# Reshaping a minibinder along a strand and helix of a bacterial protein

The binder covers a patch made of an exposed β-strand, a short helix and the loops beside them. This surface belongs to a putative nucleoid DNA-binding protein from Enterobacterales, and the binder is a 65-residue minibinder. All structures and binding effects described here are predicted by computation, not measured in a laboratory.

Target sequence: MTSNPTLALNGEAILLKNMRVTVSQQFQDKDQSGQTSATTKSEQGIKGKELRVSGEIPYKNPEILRRIFELASATDTSGQRQKYRVAHEAARAVNFREAIFTGTLDAPPQDGRMSWLVTFTLTEHIST

Starting binder: GNYRVTIEMKDGILKMRAFDEDDNLLFEVKLKNPKPSDFDPDDDDEESPLIKLFRKKVKKALANQ

Here is the predicted structure of the unmutated complex.
Amino acid sequence: MTSNPTLALNGEAILLKNMRVTVSQQFQDKDQSGQTSATTKSEQGIKGKELRVSGEIPYKNPEILRRIFELASATDTSGQRQKYRVAHEAARAVNFREAIFTGTLDAPPQDGRMSWLVTFTLTEHIST
Amino acid sequence: GNYRVTIEMKDGILKMRAFDEDDNLLFEVKLKNPKPSDFDPDDDDEESPLIKLFRKKVKKALANQ
């Protein structure tokens, strides 16, 4: 069995140094007093798991940063946000499969490290 | 009550944590150099044995609050 420590989106590897991948999910006891769960569920907002990625891109490889920005802004043929099939060990562990970019894609420079510190978030797409 | 689970992978260390609504740590497991098979679900389940064990321990921790 092979392991892939890098993140891949739709089969395309995302090349980050010192990559950290964190998957999170919030759980609720929806029947805290036998109250209707429909209102509580409809008012919660996020319905799926969240995957946060951080890592470094050397200044000598600006094409990697450019590609991540392209992926984050892509839309499908219907004009909706591009869905990505996520491949990573942490995502696999919790069956995190399809996601869209949400929130902010940040890439502040780290002049002392000659690199950008890239951070982004993908949110599981659960309405398919 | 409500809780939040995070699973983080960095430098060959898998860290699984559960937090209550006040961000207090309920339970944490660290696994050094997990094998790829640790993430494979059982044939009849969508969850890996590792995740199933972790969730059982989180539920126990919640029951003991």

The binder's first strand pairs with the target strand running from Arg20 to Asp29, while a binder loop and helix meet the target's helical patch, Glu89 to Val94. Every mutation is in the binder, and each variant is built on the running best and compared with it.

## Valine in place of Thr6

Thr6, on the pairing strand, rests against target Ser24. Would you keep a valine here or drop it?

Result: Either way; predicted binding hardly shifts, and threonine stays. Valine only grazes target Thr22, Val23 and Ser24. Both side chains are β-branched and suit a strand, which may make them interchangeable here.

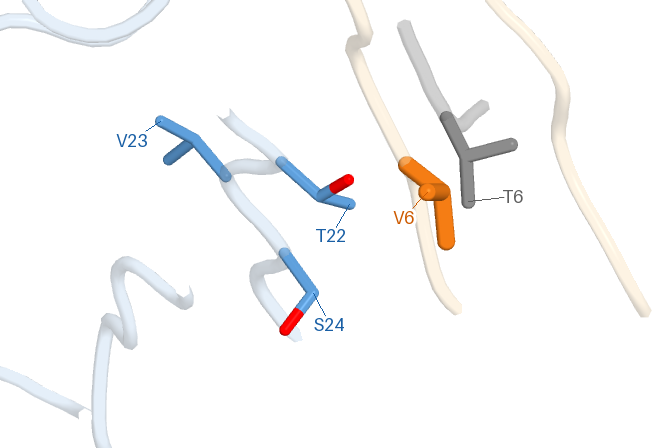
Valine in place of Thr6, with the old side chain gray, the new one orange, and target Thr22, Val23 and Ser24 blue. Each close-up shows one of several predicted models, with close polar atoms joined by dashes; the discussion ignores those that don't recur across predictions.

## Leucine in place of Pro36

Pro36, in the binder's loop, just brushes target Thr2 and Arg92. Does leucine weaken or strengthen binding?

Result: It strengthens predicted binding and is carried forward. Leucine lies against target Glu89 and Arg92, and binder Ile7 now meets target Ala90. The longer side chain probably helps by covering the hydrocarbon stems of those charged residues.

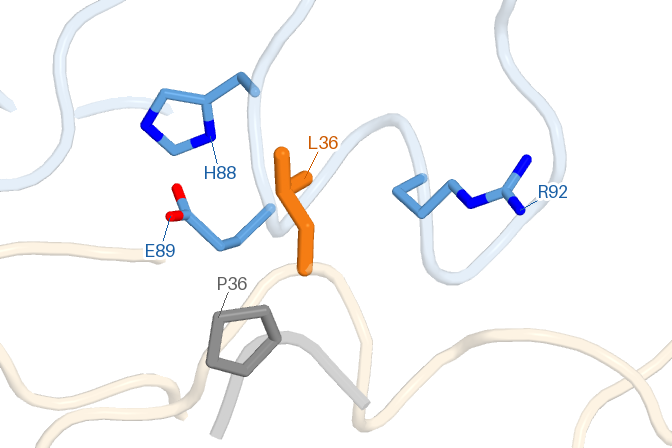
Leucine in place of Pro36 beside target His88, Glu89 and Arg92, with the old binder overlaid on the new pose.

## Serine in place of Gly1, glutamate in place of Thr6, leucine in place of Pro41

All three make only glancing contact with the target: Gly1 at Asp29, Thr6 along Thr22 to Ser24, and the loop's Pro41 at Arg92. How do these mutations alter recognition?

Result: Predicted recognition improves, and all three are kept. Ser1 forms a backbone hydrogen bond with target Asp29, Glu6 meets target Thr22, and Leu41 covers target Ala93 and Asn95. Longer strand pairing and fuller loop packing could both contribute.

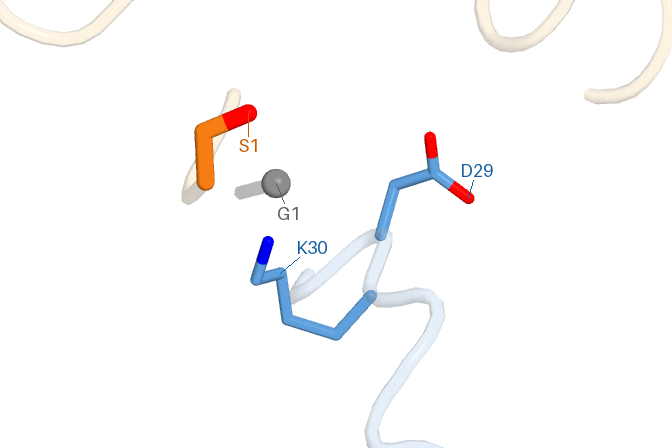
Serine in place of Gly1, with target Asp29 and Lys30.

## Leucine in place of Phe39

The loop's Phe39 lies across target Glu89 and Ala93. What happens to binding with leucine here?

Result: It likely goes down sharply, so phenylalanine stays. Leucine reaches only Ala93, and binder Glu46 loses its hydrogen bond to target Asn95. The broad ring may be needed to seat the loop on the helix.

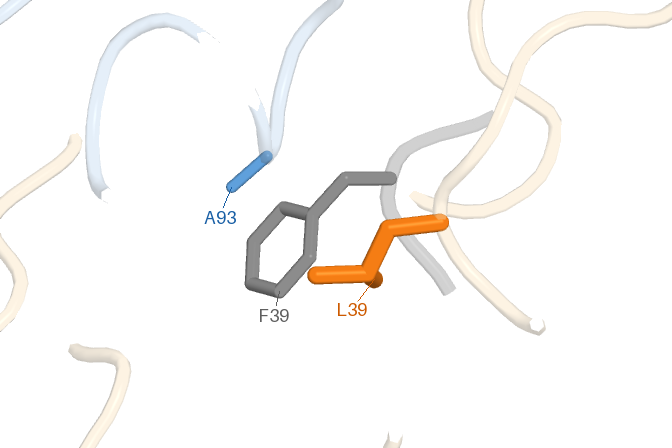
Leucine in place of Phe39 beside target Ala93, with the old binder overlaid on the new pose.

## Glutamine in place of Arg4, isoleucine in place of Val5

On the strand, Arg4 skims target Gln25 and Gln26, while Val5 pairs with the backbone of Gln25 and leans on target Phe27. If the running best acquires both mutations, which way does binding move?

Result: Upward, most likely, and both are carried forward. Gln4 settles against target Gln26, and Ile5 keeps valine's contacts with slightly more bulk. Either could be improving the fit.

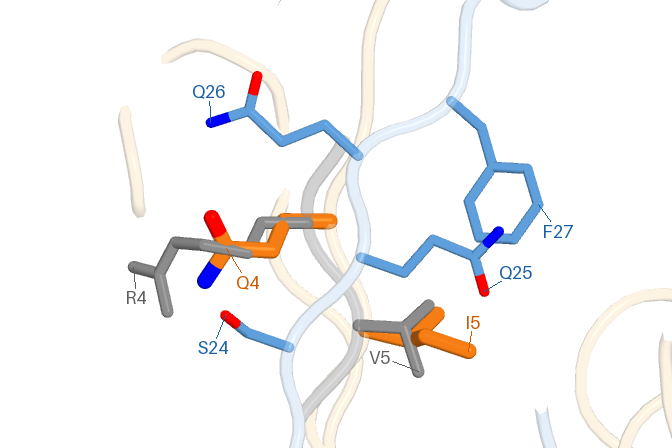
Glutamine in place of Arg4 and isoleucine in place of Val5, along target Ser24 to Phe27.

## Aspartate in place of Glu46, methionine in place of Ile51

The loop's Glu46 hydrogen-bonds to target Asn95, and Ile51, in the binder's helix, sits on target Ala93 and Val94. Would you keep this variant or drop it?

Result: Drop it; predicted binding suffers badly. The pose shifts, Asp46 finds no steady partner, and Met51 lies on target Glu89 and Ala93. Binder Phe39 and Leu41 lose contacts too, suggesting that the pair unseats the loop.

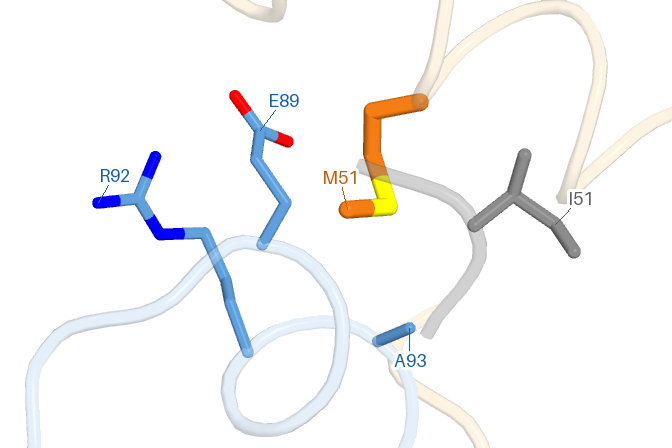
Methionine in place of Ile51 near target Glu89, Arg92 and Ala93, with the old binder overlaid on the new pose.

## Valine in place of Met9, leucine in place of Asp40, arginine in place of Glu47

Met9 pairs with the backbone of target Val21 and touches target His88. In the loop, Asp40 forms a salt bridge with target Arg92, and Glu47 grazes target Phe27, Ala93 and Val94. Do these mutations weaken or strengthen binding?

Result: They greatly weaken predicted binding, leaving no reliable bound arrangement. Removing the salt bridge is one plausible cause, but the three effects cannot be separated.

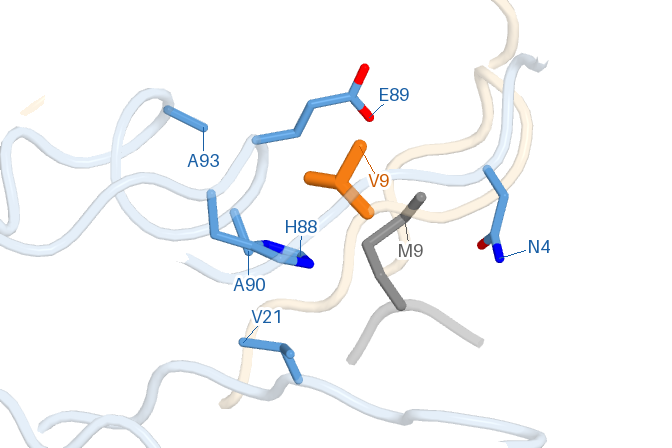
Valine in place of Met9, near target Val21, His88, Glu89 and Ala90.

## Leucine in place of Met9

Met9 links the two parts of the site, at target Val21 and His88. How does leucine alter recognition?

Result: Predicted recognition is essentially unchanged, and methionine stays. Leu9 touches target Pro5 instead. New hydrogen bonds from binder Glu8 and Lys10 to target Thr22 and Met19, respectively, may offset the lost contacts.

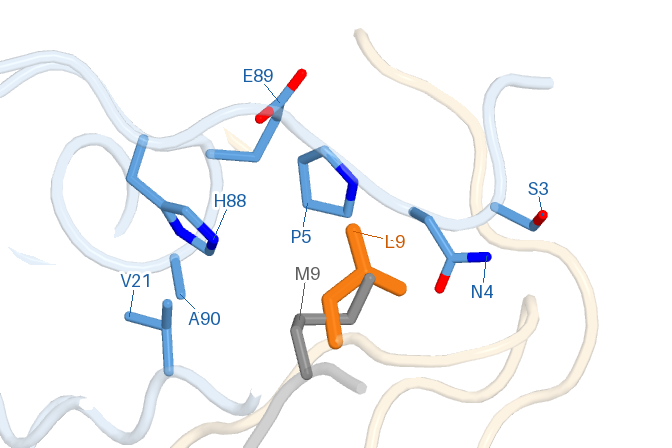
Leucine in place of Met9, near target Pro5, Val21 and His88.

## Threonine in place of Ile7

Ile7, in mid-strand, bonds to the backbone of target Val23 and rests on target Ala90. What happens to binding in the threonine variant?

Result: It likely falls a long way. Thr7 keeps both contacts, but binder Phe39, Leu41 and Glu46 each lose a partner. A smaller, polar side chain probably suits this nonpolar spot poorly.

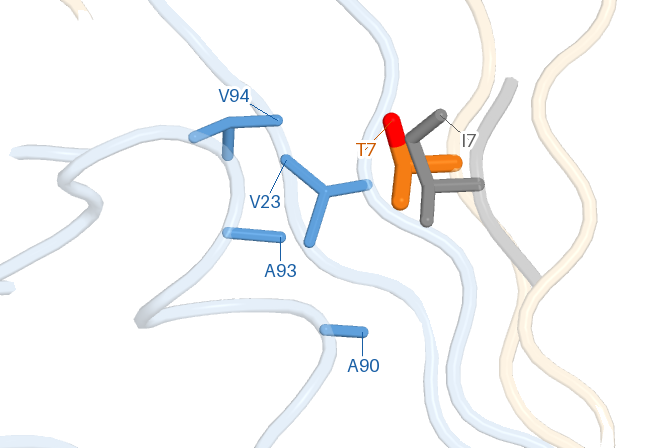
Threonine in place of Ile7, among target Val23, Ala90, Ala93 and Val94.

## Leucine in place of Tyr3, glutamate in place of Gln4, alanine in place of Asp40

Tyr3 both pairs with and lies against target Phe27, Gln4 touches target Gln26, and Asp40 bridges to target Arg92. Suppose the running best takes all three mutations: where does binding go?

Result: Far downward, most likely, with no dependable pose. Losing the aromatic ring or the salt bridge could be responsible. Both variants lacking Asp40 fare this way, though neither tests it alone.

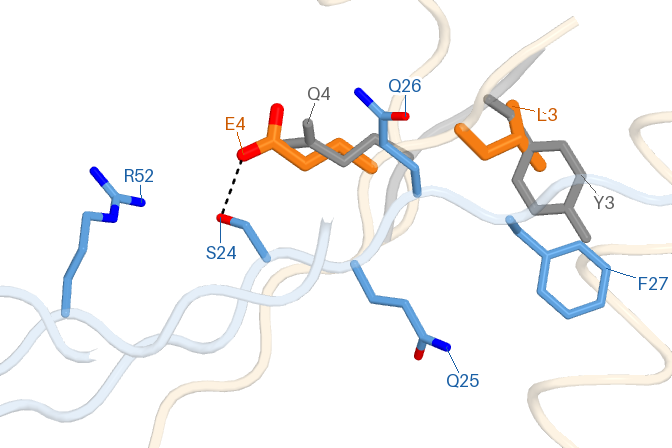
Leucine in place of Tyr3 and glutamate in place of Gln4, with target Ser24 to Phe27 and Arg52.

## Aspartate in place of Glu8, asparagine in place of Arg55

The strand's Glu8 forms a salt bridge with target Arg20 and touches target Thr22. Arg55, in the binder's helix, lies on target Phe27. Would you keep these shorter side chains?

Result: Drop them; predicted binding suffers greatly. Asp8 retains the salt bridge, but Asn55 has no steady contact, and binder Leu41 leaves target Ala93 and Asn95. Lost packing seems a likelier cause than lost charge pairing.

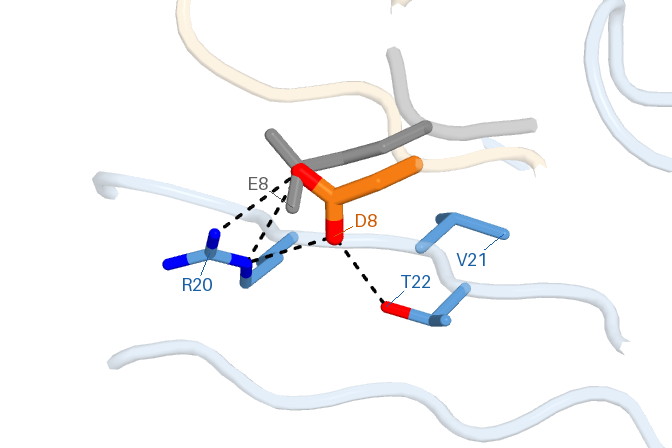
Aspartate in place of Glu8, with target Arg20, Val21 and Thr22.

## Leucine in place of Met9, phenylalanine in place of Lys10, proline in place of Leu36

Met9 meets target Val21 and His88, and Lys10 sits against the like charge of target Arg20. Leu36 by now only brushes target Glu89 and Arg92. Does this combination weaken or strengthen binding?

Result: Neither; predicted binding is about steady, and the running best stands. Leu9 keeps methionine's contacts and adds target Pro5 and Ala90, Phe10 covers target Asn18 to Arg20, and the Pro36 backbone bonds to target Arg92. Binder Ile7 loses target Ala90. The contacts do not clearly explain the flat outcome.

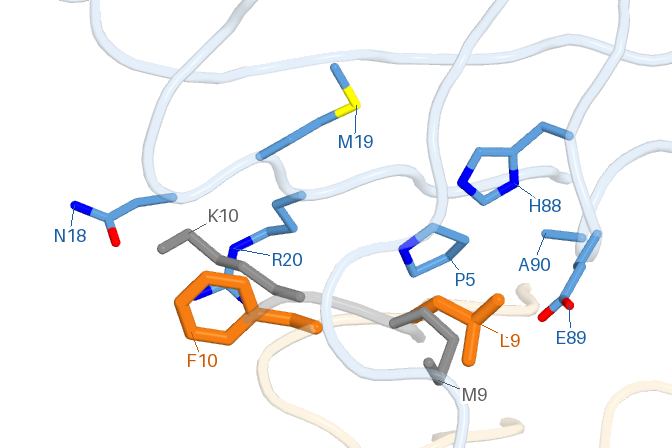
Leucine in place of Met9 and phenylalanine in place of Lys10, near target Pro5, Asn18 to Arg20, and His88 to Ala90.

## Tryptophan in place of Glu8

Glu8 lies against target Thr22 and pairs its charge with target Arg20. How does tryptophan alter recognition?

Result: Predicted recognition worsens drastically, and no trustworthy pose emerges. The bulky, neutral ring cannot form the salt bridge and may also crowd the paired strands.

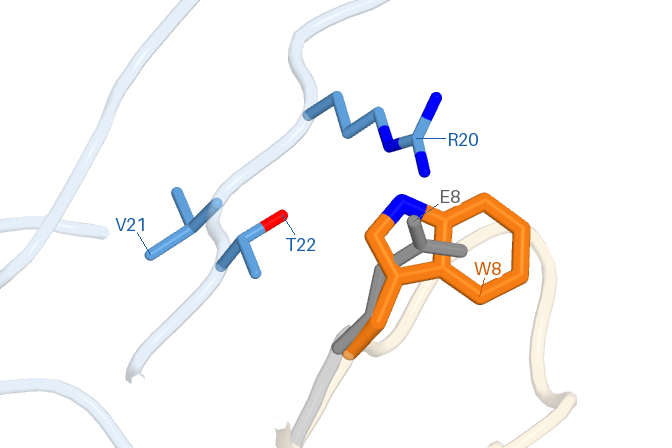
Tryptophan in place of Glu8, with target Arg20, Val21 and Thr22.

## Phenylalanine in place of Lys10, proline in place of Leu36

Lys10 still neighbours target Arg20, and Leu36 skims target Glu89 and Arg92. What happens to binding when these two change and Met9 remains?

Result: It likely goes up, and both mutations are kept. Phe10 rests on target Asn18 and Arg20, plausibly trading repulsion for packing, while the restored Pro36 bonds through its backbone to target Arg92. Neither earns the credit alone. The earlier variant differs only by Leu9, which apparently cancels their benefit.

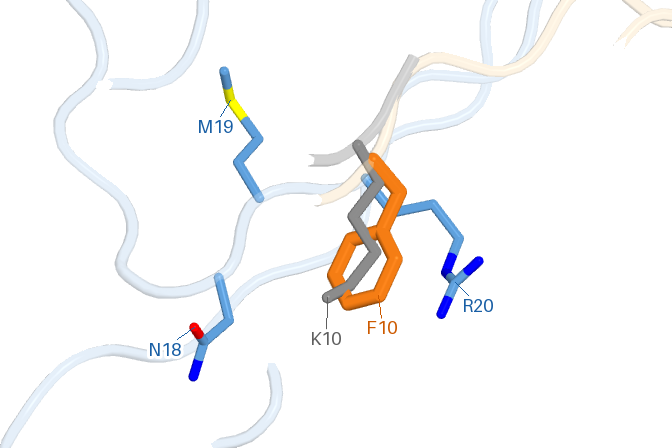
Phenylalanine in place of Lys10, with target Asn18, Met19 and Arg20.

## Methionine in place of Ile51

Ile51 covers target Ala93 and Val94. If the running best acquires only methionine here, which way does binding move?

Result: Downward, most likely. Met51 holds Val94 but not Ala93. A flexible, unbranched chain may fit this patch less snugly than compact isoleucine.

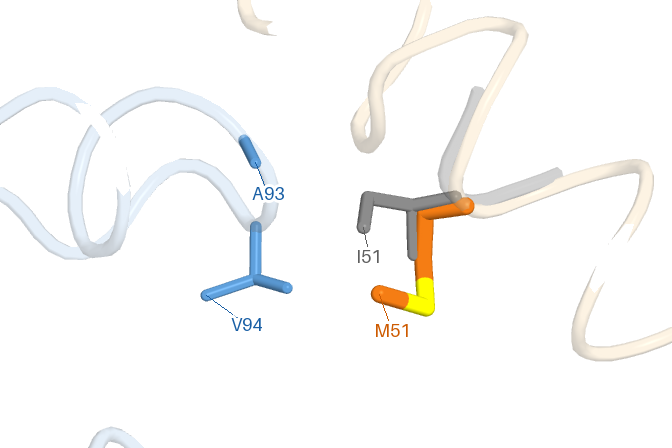
Methionine in place of Ile51, with target Ala93 and Val94.

## Arginine in place of Gln4, methionine in place of Ile51

Gln4 now hydrogen-bonds to target Gln26, and Ile51 rests on target Ala93 and Val94. Would you keep this pair or drop it?

Result: Drop it; predicted binding suffers. Arg4 touches Gln26 without the hydrogen bond, and Met51 again misses Ala93. Methionine alone has a similar cost, so arginine's share is uncertain.

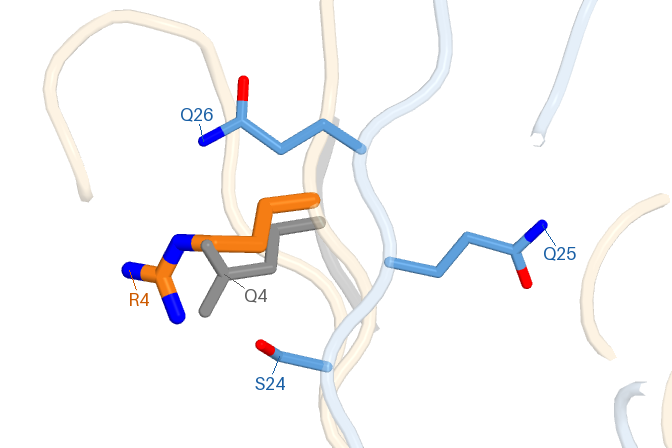
Arginine in place of Gln4, with target Ser24, Gln25 and Gln26.

## Methionine in place of Ile7, aspartate in place of Glu47

Ile7 pairs with the backbone of target Val23, and Glu47 lightly contacts target Phe27, Ala93 and Val94. Do these mutations weaken or strengthen binding?

Result: They weaken predicted binding, although Met7 gains packing against target Val23, Ala90 and Ala93. Asp47 stays peripheral, and binder Glu46 loses its bond to target Asn95. Rearrangement of the loop may outweigh the added contact.

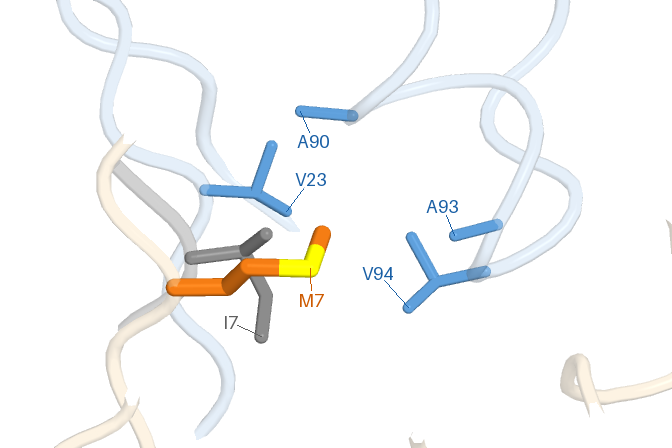
Methionine in place of Ile7, among target Val23, Ala90, Ala93 and Val94.

## Leucine in place of Ala18, methionine in place of Ile51

Ala18, on the binder's second strand, has no steady target contact, while Ile51 meets target Ala93 and Val94. How does this pair alter recognition?

Result: Predicted recognition worsens. Leu18 reaches target Phe27 and Met51 keeps both partners, but binder Asn2, Gln4 and Leu41 lose contacts. Every Met51 variant fares worse whether or not it touches Ala93, which points toward side-chain shape as a cause.

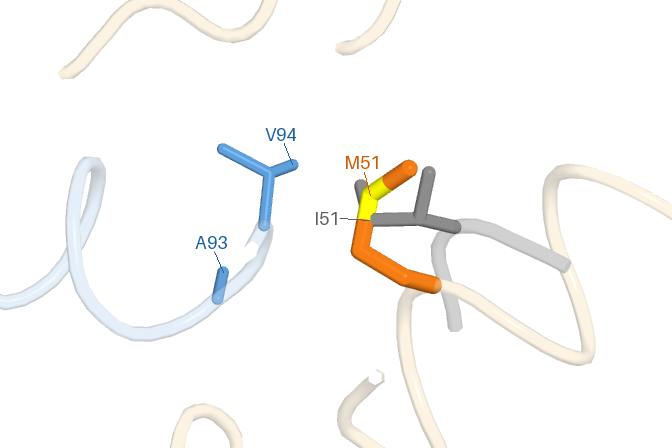
Methionine in place of Ile51, beside target Ala93 and Val94.

## Tyrosine in place of Leu41

The loop's Leu41 lies on target Ala93 and Asn95. What happens to binding with tyrosine here?

Result: It likely goes down, so leucine stays. Tyr41 presses against target Arg92 and Ala93 and hydrogen-bonds to target Arg92 and Asn95. The contacts do not explain the loss, though the new bonds may fail to repay the cost of shedding water.

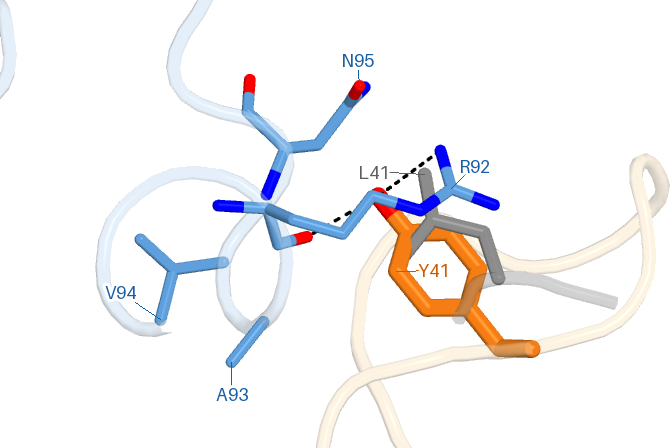
Tyrosine in place of Leu41, with target Arg92 to Asn95.

## What this target wants from a binder

The best design overall is the variant that adds Phe10 and restores Pro36 while retaining Met9. It also carries Ser1, Gln4, Ile5, Glu6 and Leu41. Its interface is confidently modelled, and it is predicted to bind far better than the starting binder.

Final binder: SNYQIEIEMFDGILKMRAFDEDDNLLFEVKLKNPKPSDFDLDDDDEESPLIKLFRKKVKKALANQ

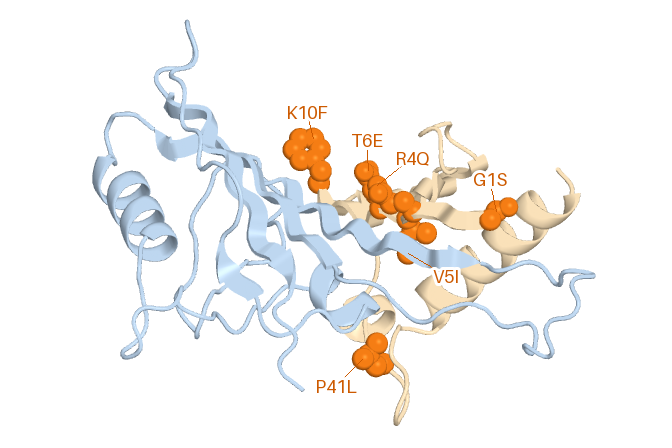
The whole final complex, with the target pale blue, the binder pale orange, and side chains that differ from the start as orange spheres.

Along the target strand, the predictions favor backbone pairing from binder positions 1, 3, 5, 7 and 9 to target Asp29, Phe27, Gln25, Val23 and Val21. Binder Tyr3, Ile5 and Arg55 gather around target Phe27, and Gln4 offers a hydrogen bond to target Gln26. Near target Arg20, the favored arrangement is an acid at binder position 8 and an uncharged ring at 10. Position 7 suits isoleucine, while position 6 is more tolerant.

Over the target helix, the predictions favor binder Phe39, Leu41 and Ile51 as a nonpolar cover for target Ala93. Beside them, binder Asp40 and Glu46 engage target Arg92 and Asn95, though neither acid is tested alone.

The predictions argue against leucine at binder position 39, threonine at 7, tryptophan at 8, tyrosine at 41 and methionine at 51. On this surface, they favor side chains of matching shape and charge over those that simply add contacts.